User: The target is a PIN domain protein from Spirochaetales, possibly one domain of a longer chain: MKSILIDSSAWIEYFRGNEKYRYIKNLIYSNITCTNDLILTELLPSIIHRKEKHLEELLNRLTKYEMKINWNELQEIQVMNYTHGYNNIGITDLMIAQNCLQNNLKIIAQDKHFNEMAEYIPIRIYEQDKV
The starting binder is a nanobody: QVQLQESGGGLVQPGGSLRLSCAASGSSIRLYDLGWYRQDPGKGRELVALITALGDISYAGSVKGRFTISRDNAKNTVYLEMSSLKPEDTAVYYCNARRKVKGGGSIDFWGQGTQVTVSS

Folding the sequences together gives this model.
Amino acid sequence: MKSILIDSSAWIEYFRGNEKYRYIKNLIYSNITCTNDLILTELLPSIIHRKEKHLEELLNRLTKYEMKINWNELQEIQVMNYTHGYNNIGITDLMIAQNCLQNNLKIIAQDKHFNEMAEYIPIRIYEQDKV
Amino acid sequence: QVQLQESGGGLVQPGGSLRLSCAASGSSIRLYDLGWYRQDPGKGRELVALITALGDISYAGSVKGRFTISRDNAKNTVYLEMSSLKPEDTAVYYCNARRKVKGGGSIDFWGQGTQVTVSS
């Protein structure tokens, strides 16, 4: 089962060679990572433009989970965000969170918005072994 | 916030079966832990069955093997299938929705309850 979704923010850091995200290589080799069309649309245009064929092939081979949008649920989540003082969480992060909730996925992201939402929404954050 | 409406209660003979439904409105149940509680007159509410937002299920020992909780997120509804009913299962059954709040607490929402009576 492909259960670990890597957000664009974490992919970007991994491609930059940030050592904090080096473990993503092991997750890819273990064949447990997944994506969705929103993340691919955020990443692929610049990869294609720069002619980075290896990255293009890597991303296109990942399992995709269909994005089934429940707009009322996204609005509800955003109201919860505002209620907790988080006013800068964008719609794309809401859609990615919903995709994860619908498919019981763990998410890896560099940006803090998913960790913030996880305080009151049942979003699963992937945690690398710290020991 | 979420409003809960139970249905399916009634009078049934010992050994019988009954299905309770709890329809939710005003919020997506995917965001909640869902449960069924029951209450005898003059006593507190007791947890009967719980299904978390992540799909983990637990039962009170007195109903394990006889009751089944399930959720249908698409229909925004939670169910309790009750079989092999006993007189001691007689109670008002309440649907509950619980979600986390920042800082480690939680908020509970309750339905109005539905009466289940198991009597010969």
What is the site like?

Expert: It is mostly helical, with acidic E73, E76 and E119, nonpolar I77, M80 and L101, and loop residues including Y86, N104 and P122. Numbering is sequential along each chain, with no antibody scheme. All structures and shifts in binding here are computed predictions, unconfirmed by measurement. Each round is compared with the parent, the best design so far.

User: What does K102I do in the binder's CDR3?

Expert: It is less likely to bind, by the model. The lysine lies against target H84 and E119 and hydrogen-bonds to Y86, while the isoleucine variant has no reliable pose. A long, charged side chain probably suits this polar patch better.

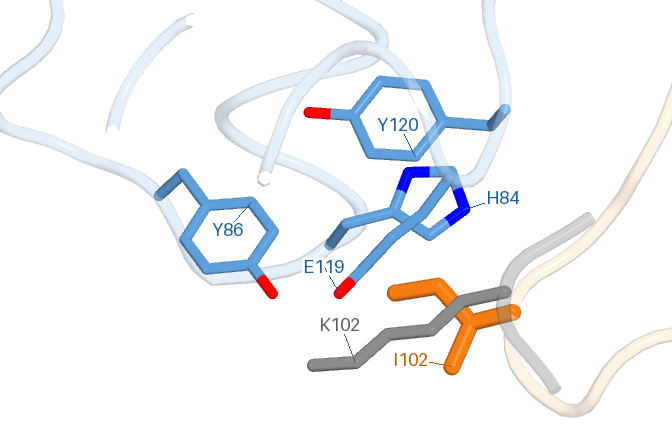
K102I near target H84, Y86 and E119, with the old side chain gray, the new one orange and target residues blue. Here and below, any dashes link polar atoms that lie close in one sampled model; some don't hold up in repeat predictions, and the text doesn't count them.

User: And R30M, in CDR1?

Expert: The calculation has no preference. Methionine touches target L101 and Q102 just as arginine does, suggesting that these contacts need no charge. Elsewhere, binder K102 gains a salt bridge to target E119, and binder L31 leaves M80.

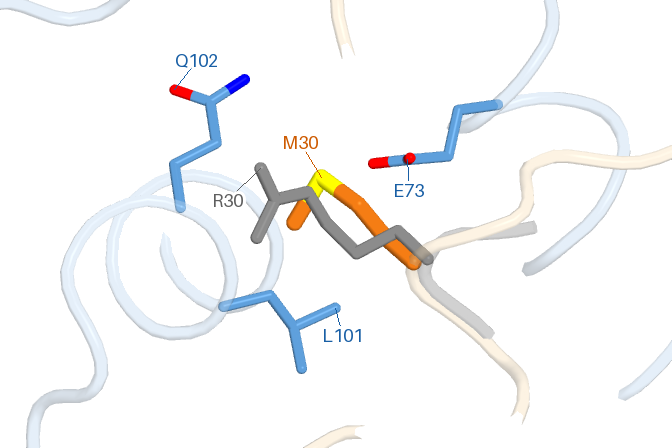
R30M near target E73, L101 and Q102.

User: How does R99I in CDR3 fare?

Expert: It is expected to reduce affinity. Both side chains touch target M80, and binder L54 gains contact with P122. However, neighboring binder K100 loses its hydrogen bond to the target's A118 backbone and its contact with Y120, so the cost may be indirect.

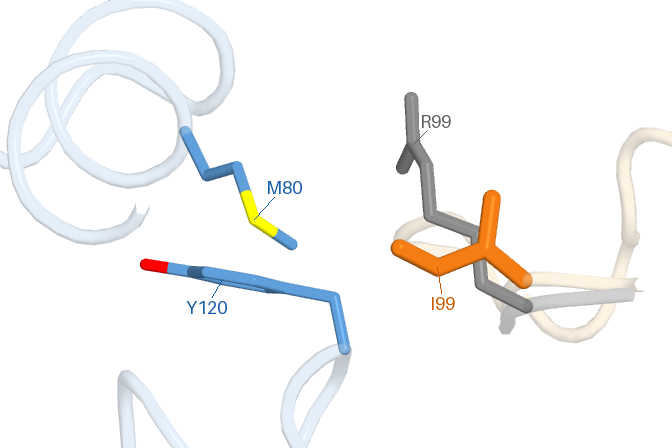
R99I near target M80 and Y120.

User: What about L31M in CDR1?

Expert: The calculation disfavors it. Leucine rests on target E76, I77 and M80, whereas methionine keeps only M80 and adds P122. Binder S27 also loses its hydrogen bond to E76. New contacts from binder R30 to E73 and K102 to E119 apparently cannot make up for the looser fit along this helix.

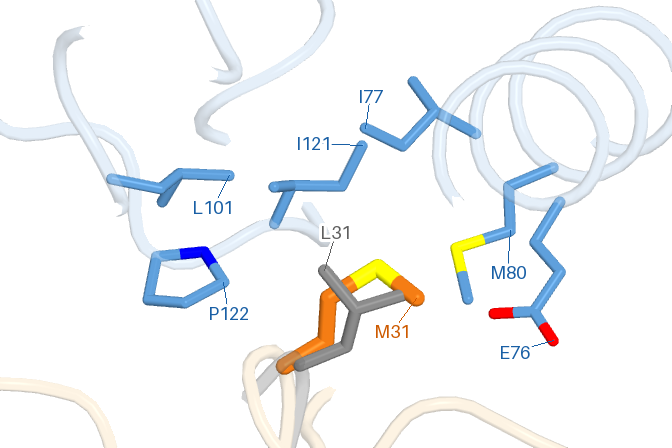
L31M near target E76, I77, M80 and P122.

User: What happens with S27D/S28E, also in CDR1?

Expert: Binding becomes far less likely, by the model. In the parent, S27 hydrogen-bonds to target E76, and S28 bonds to E73 and, through its backbone, to E76. The variant cannot be placed with confidence. Repulsion between the new carboxylates and those glutamates is plausible, though the two edits cannot be separated.

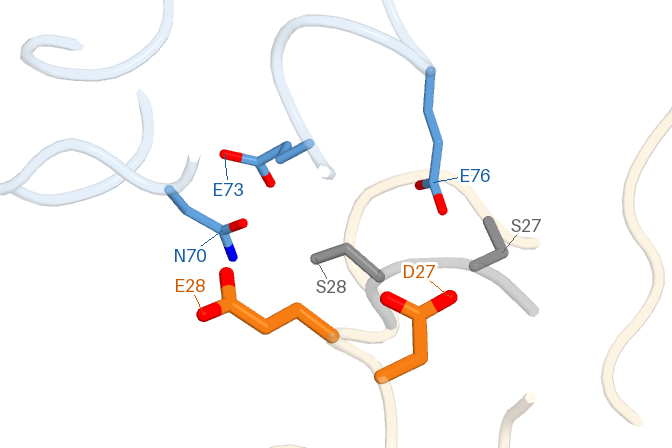
S27D/S28E near target N70, E73 and E76.

User: And L54Q, in CDR2?

Expert: This edit is expected to enhance affinity, and it is carried forward. Leucine contacts only target R124. Glutamine keeps that contact, hydrogen-bonds to the P122 backbone and settles against N104, to which its own backbone also bonds. An amide seems better matched to this polar edge.

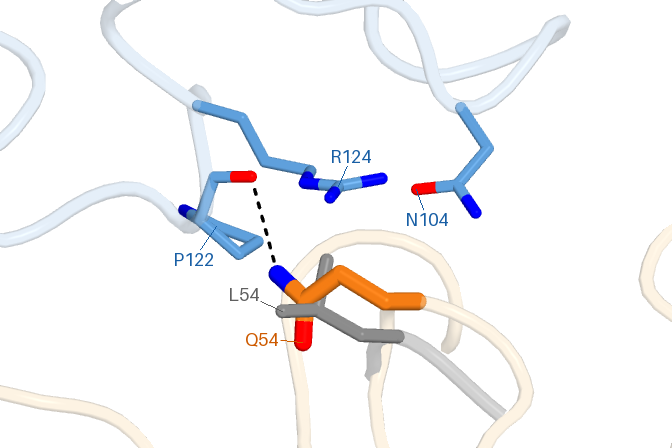
L54Q near target N104, P122 and R124.

User: What does L31W do?

Expert: Predicted affinity is essentially unchanged, so the parent stays. Tryptophan retains leucine's contacts with target E76, I77 and M80, adds E73, L101 and I121, and hydrogen-bonds to E76. But binder R30 comes off L101 and Q102, and binder R99 off M80, so the large ring may displace as much as it adds.

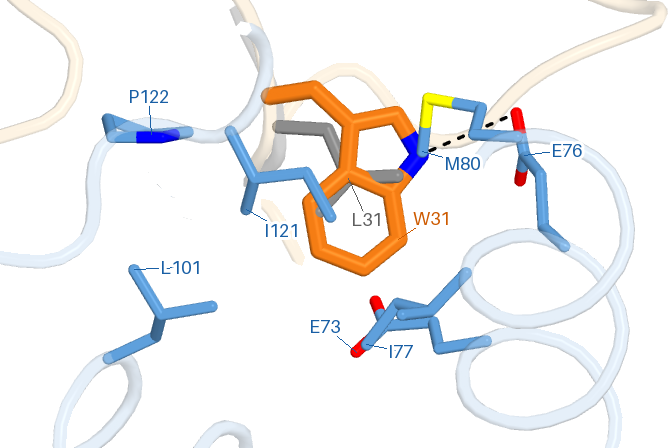
L31W near target E73, E76, I77, M80, L101 and I121.

User: How about R30L?

Expert: It is about as likely to bind as the parent, by the model. Here arginine forms a salt bridge with target E73 and touches L101 and Q102. Leucine keeps only Q102, and binder Q54 loses its packing against N104. The contacts do not explain why these losses cost so little.

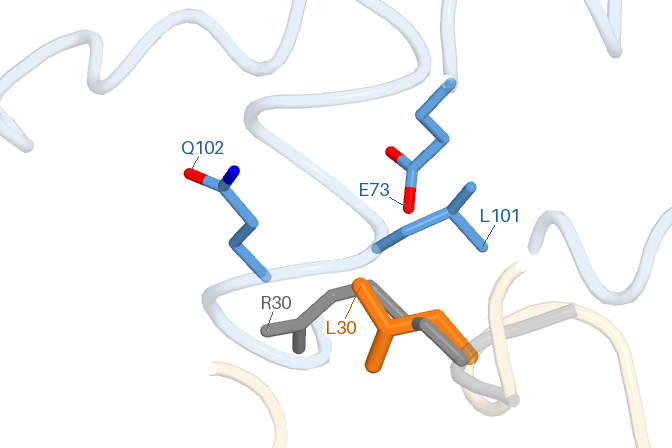
R30L near target E73, L101 and Q102.

User: And R30F?

Expert: The calculation neither favors nor disfavors it. Phenylalanine gives up the salt bridge and target L101 and Q102 to lie on E73, E76 and I77. Binder S28 switches from E73 to a new bond with E76, L31 trades E76 for I121, and K102 pairs with E119. This looks like a rearrangement with no net gain.

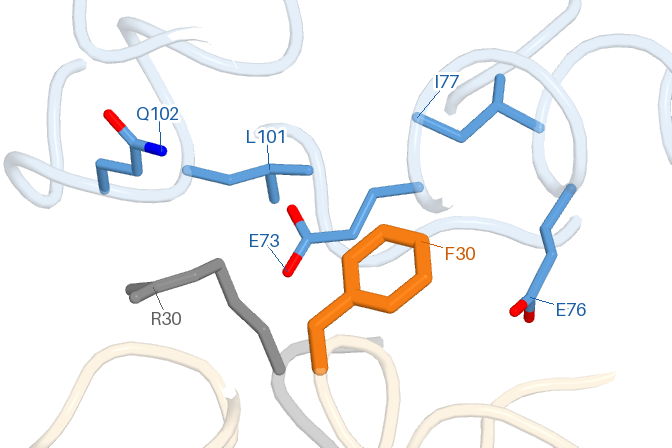
R30F near target E73, E76, I77, L101 and Q102.

User: What about R30L/L31W together?

Expert: The pair is favored by the calculation and joins L54Q in the parent. L30 lacks arginine's salt bridge but touches target E73, L101 and Q102. W31 covers E76, I77 and M80 as leucine does, and adds E73 and P122. Binder K102 gains the E119 salt bridge, while R99 leaves M80. Neither edit helps alone, so the two probably fit together, with leucine holding L101 and Q102 beside a ring that displaces arginine.

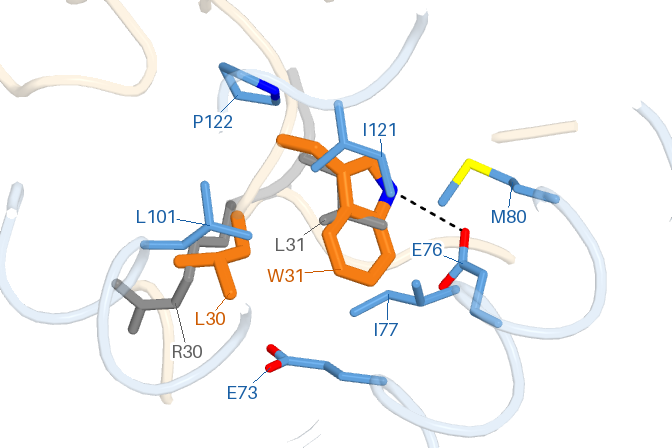
R30L/L31W near target E73, I77, M80, L101, Q102's neighborhood and P122.

User: What does L30I do?

Expert: It is expected to reduce affinity sharply. Of leucine's target partners, isoleucine keeps E73 but loses L101 and Q102. Binder W31 picks up L101 and I121, and K102 loses its salt bridge. Branching nearer the backbone may spoil the fit beside tryptophan, even with the same size and hydrophobicity.

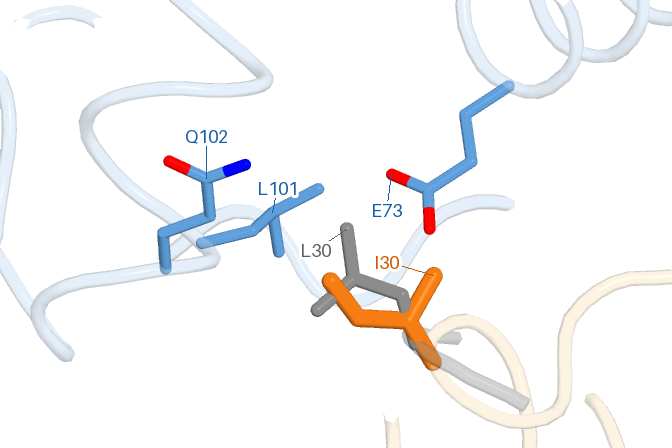
L30I near target E73, L101 and Q102.

User: And Q54F/K100F, in CDR2 and CDR3?

Expert: The calculation strongly disfavors it. In the parent, Q54 meets target N104 and R124, while K100 bonds to the A118 backbone and rests on Y120. No dependable pose emerges for the variant. Phenyl rings lack the polar groups these sites seem to prefer, but either edit or both could be responsible.

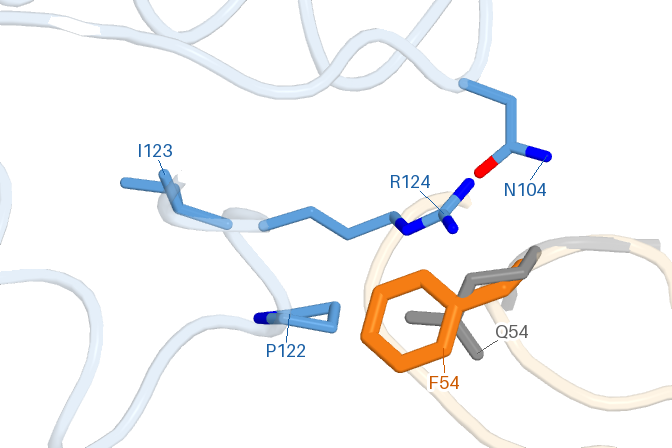
Q54F near target N104, P122 and R124, with the variant overlaid on the parent's pose.

User: How does K102R fare?

Expert: By the model, it is less likely to bind. Arginine preserves the contact with target H84, the hydrogen bond to Y86 and the salt bridge to E119, but loses lysine's close packing on E119. Charge alone seems insufficient, and the slimmer lysine may simply fit better.

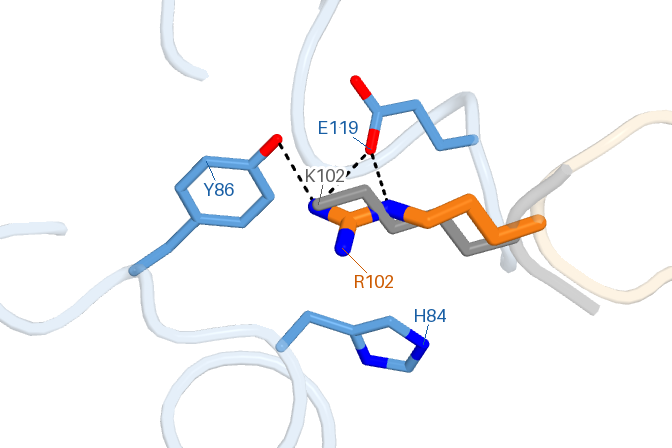
K102R near target H84, Y86 and E119.

User: What about G26S/K100R, in CDR1 and CDR3?

Expert: A large drop in affinity is expected. Binder position 26 only grazes target E76 either way. R100 keeps the bond to the A118 backbone and adds one to the I121 backbone, but leaves Y120. Binder L30 also loses E73, and Q54 packs less on N104. The cause could be lost packing, lost glycine flexibility or both.

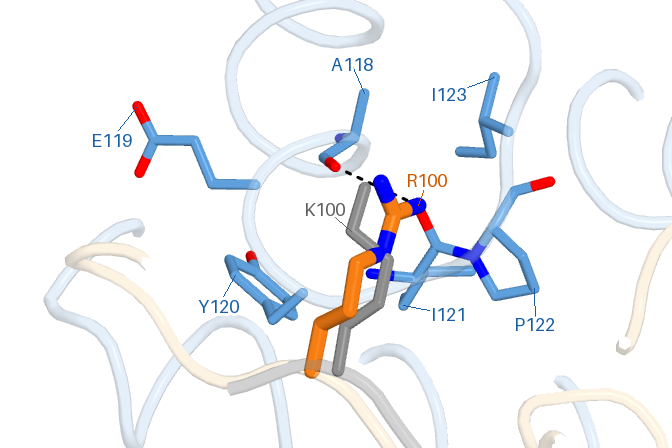
K100R near target A118, Y120 and I121.

User: And S27H/K100I?

Expert: This variant is much less likely to bind, by the model. Its pose is too uncertain to read contacts from. The edits replace the serine bonded to target E76 and the lysine bonded to the A118 backbone. Isoleucine's side chain cannot donate that bond and histidine may crowd the helix, but their effects are not isolated.

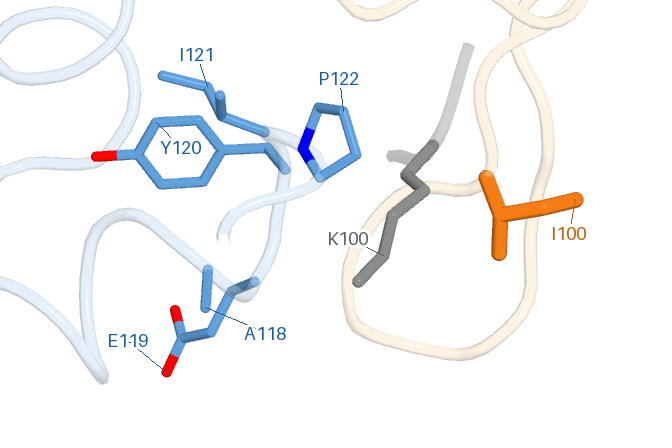
K100I near target A118, E119 and Y120, with the variant overlaid on the parent's pose.

User: What does S28R do?

Expert: It is heavily disfavored by the calculation. Serine sits against target E73 and bonds to both E73 and E76, whereas the arginine variant has no convincing pose. Although the charge complements the glutamates, this close approach probably calls for a small side chain.

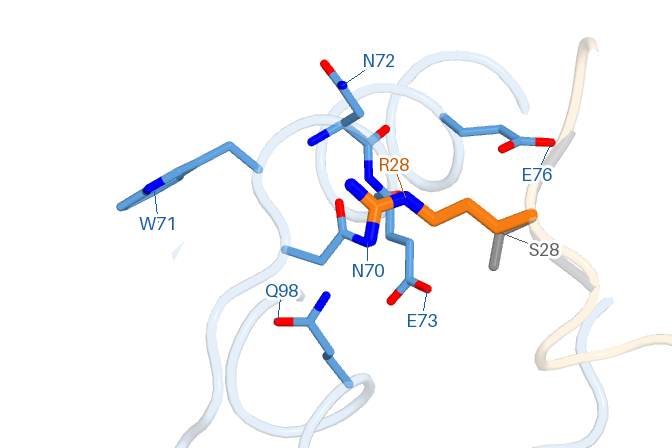
S28R near target N70, E73 and E76, with the variant overlaid on the parent's pose.

User: How about S28I/K102R?

Expert: Affinity is expected to fall steeply. I28 loses serine's hydrogen bond to target E73, keeps the backbone bond to E76 and lies on E73, E76, I77 and M80. The binder shifts: R102 has only a faint contact with E119, and L30 loses E73, L101 and Q102, while W31 gains L101 and R99 gains Y120. K102R is already disfavored alone, but the larger drop suggests that bulk at position 28 adds to the cost.

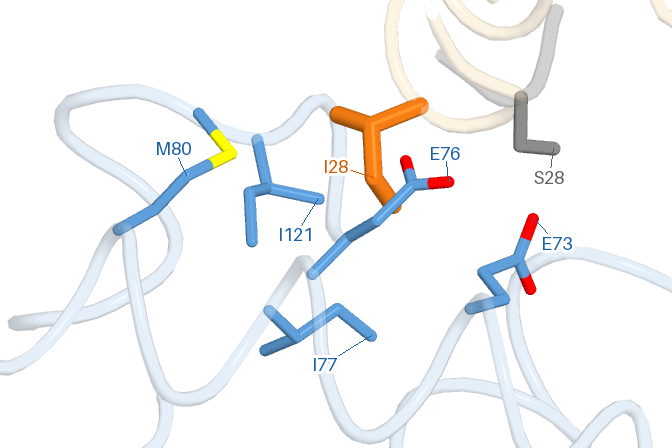
S28I near target E73, E76, I77 and M80.

User: And Y32H, in CDR1?

Expert: The model makes it more likely to bind, and the edit is kept. Neither tyrosine nor histidine has a lasting contact with the target, so the contacts do not explain the gain. An effect on the loop that carries binder L30 and W31 is possible.

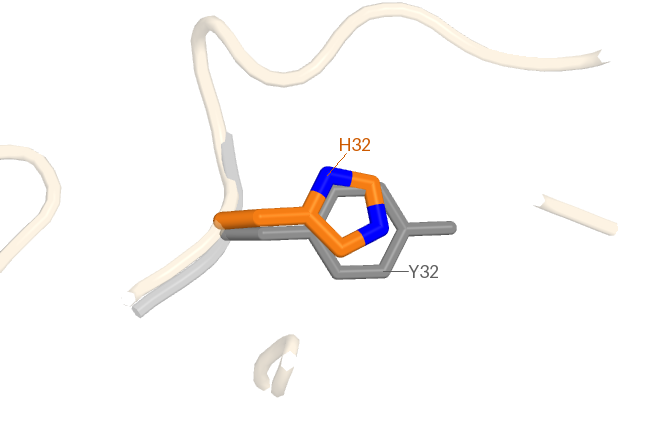
Y32H, with no target residue near enough to be drawn.

User: Which design comes out best overall?

Expert: The best is R30L/L31W/Y32H/L54Q, which is far more likely to bind than the start, by the model, and has a confidently predicted interface.
Its sequence is: QVQLQESGGGLVQPGGSLRLSCAASGSSILWHDLGWYRQDPGKGRELVALITAQGDISYAGSVKGRFTISRDNAKNTVYLEMSSLKPEDTAVYYCNARRKVKGGGSIDFWGQGTQVTVSS

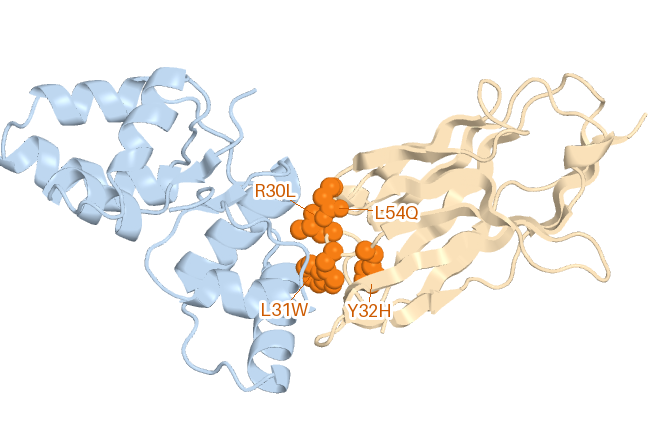
The whole final complex, with the target pale blue, the binder pale orange and side chains that differ from the start as orange spheres.

User: What does this target want from a binder?

Expert: The predictions favor small hydrogen-bonding residues facing target E73 and E76, as binder S27 and S28 provide. The evidence is firmer at 28, since 27 changes only in paired edits. Next to them, the calculation favors a nonpolar pair: L30 on target E73, L101 and Q102, and W31 across E73, E76, I77, M80 and P122. Their benefit appears only in combination. Histidine is preferred to tyrosine at binder position 32, without direct contact.

In CDR2, the model favors a polar Q54 at target N104, beside A53 on P122. In CDR3 it favors two lysines, with K100 bonding to the target's A118 backbone and resting on E119 and Y120, and K102 touching H84 and pairing with E119. Every variant that replaces K100 is disfavored, though each also carries a second edit.

The predictions argue against an acidic pair at binder positions 27 and 28, bulk at 28, isoleucine at 30 or 99, methionine at 31, and isoleucine or arginine at 102. On this target, side-chain shape appears to matter as much as matching charge or hydrophobicity.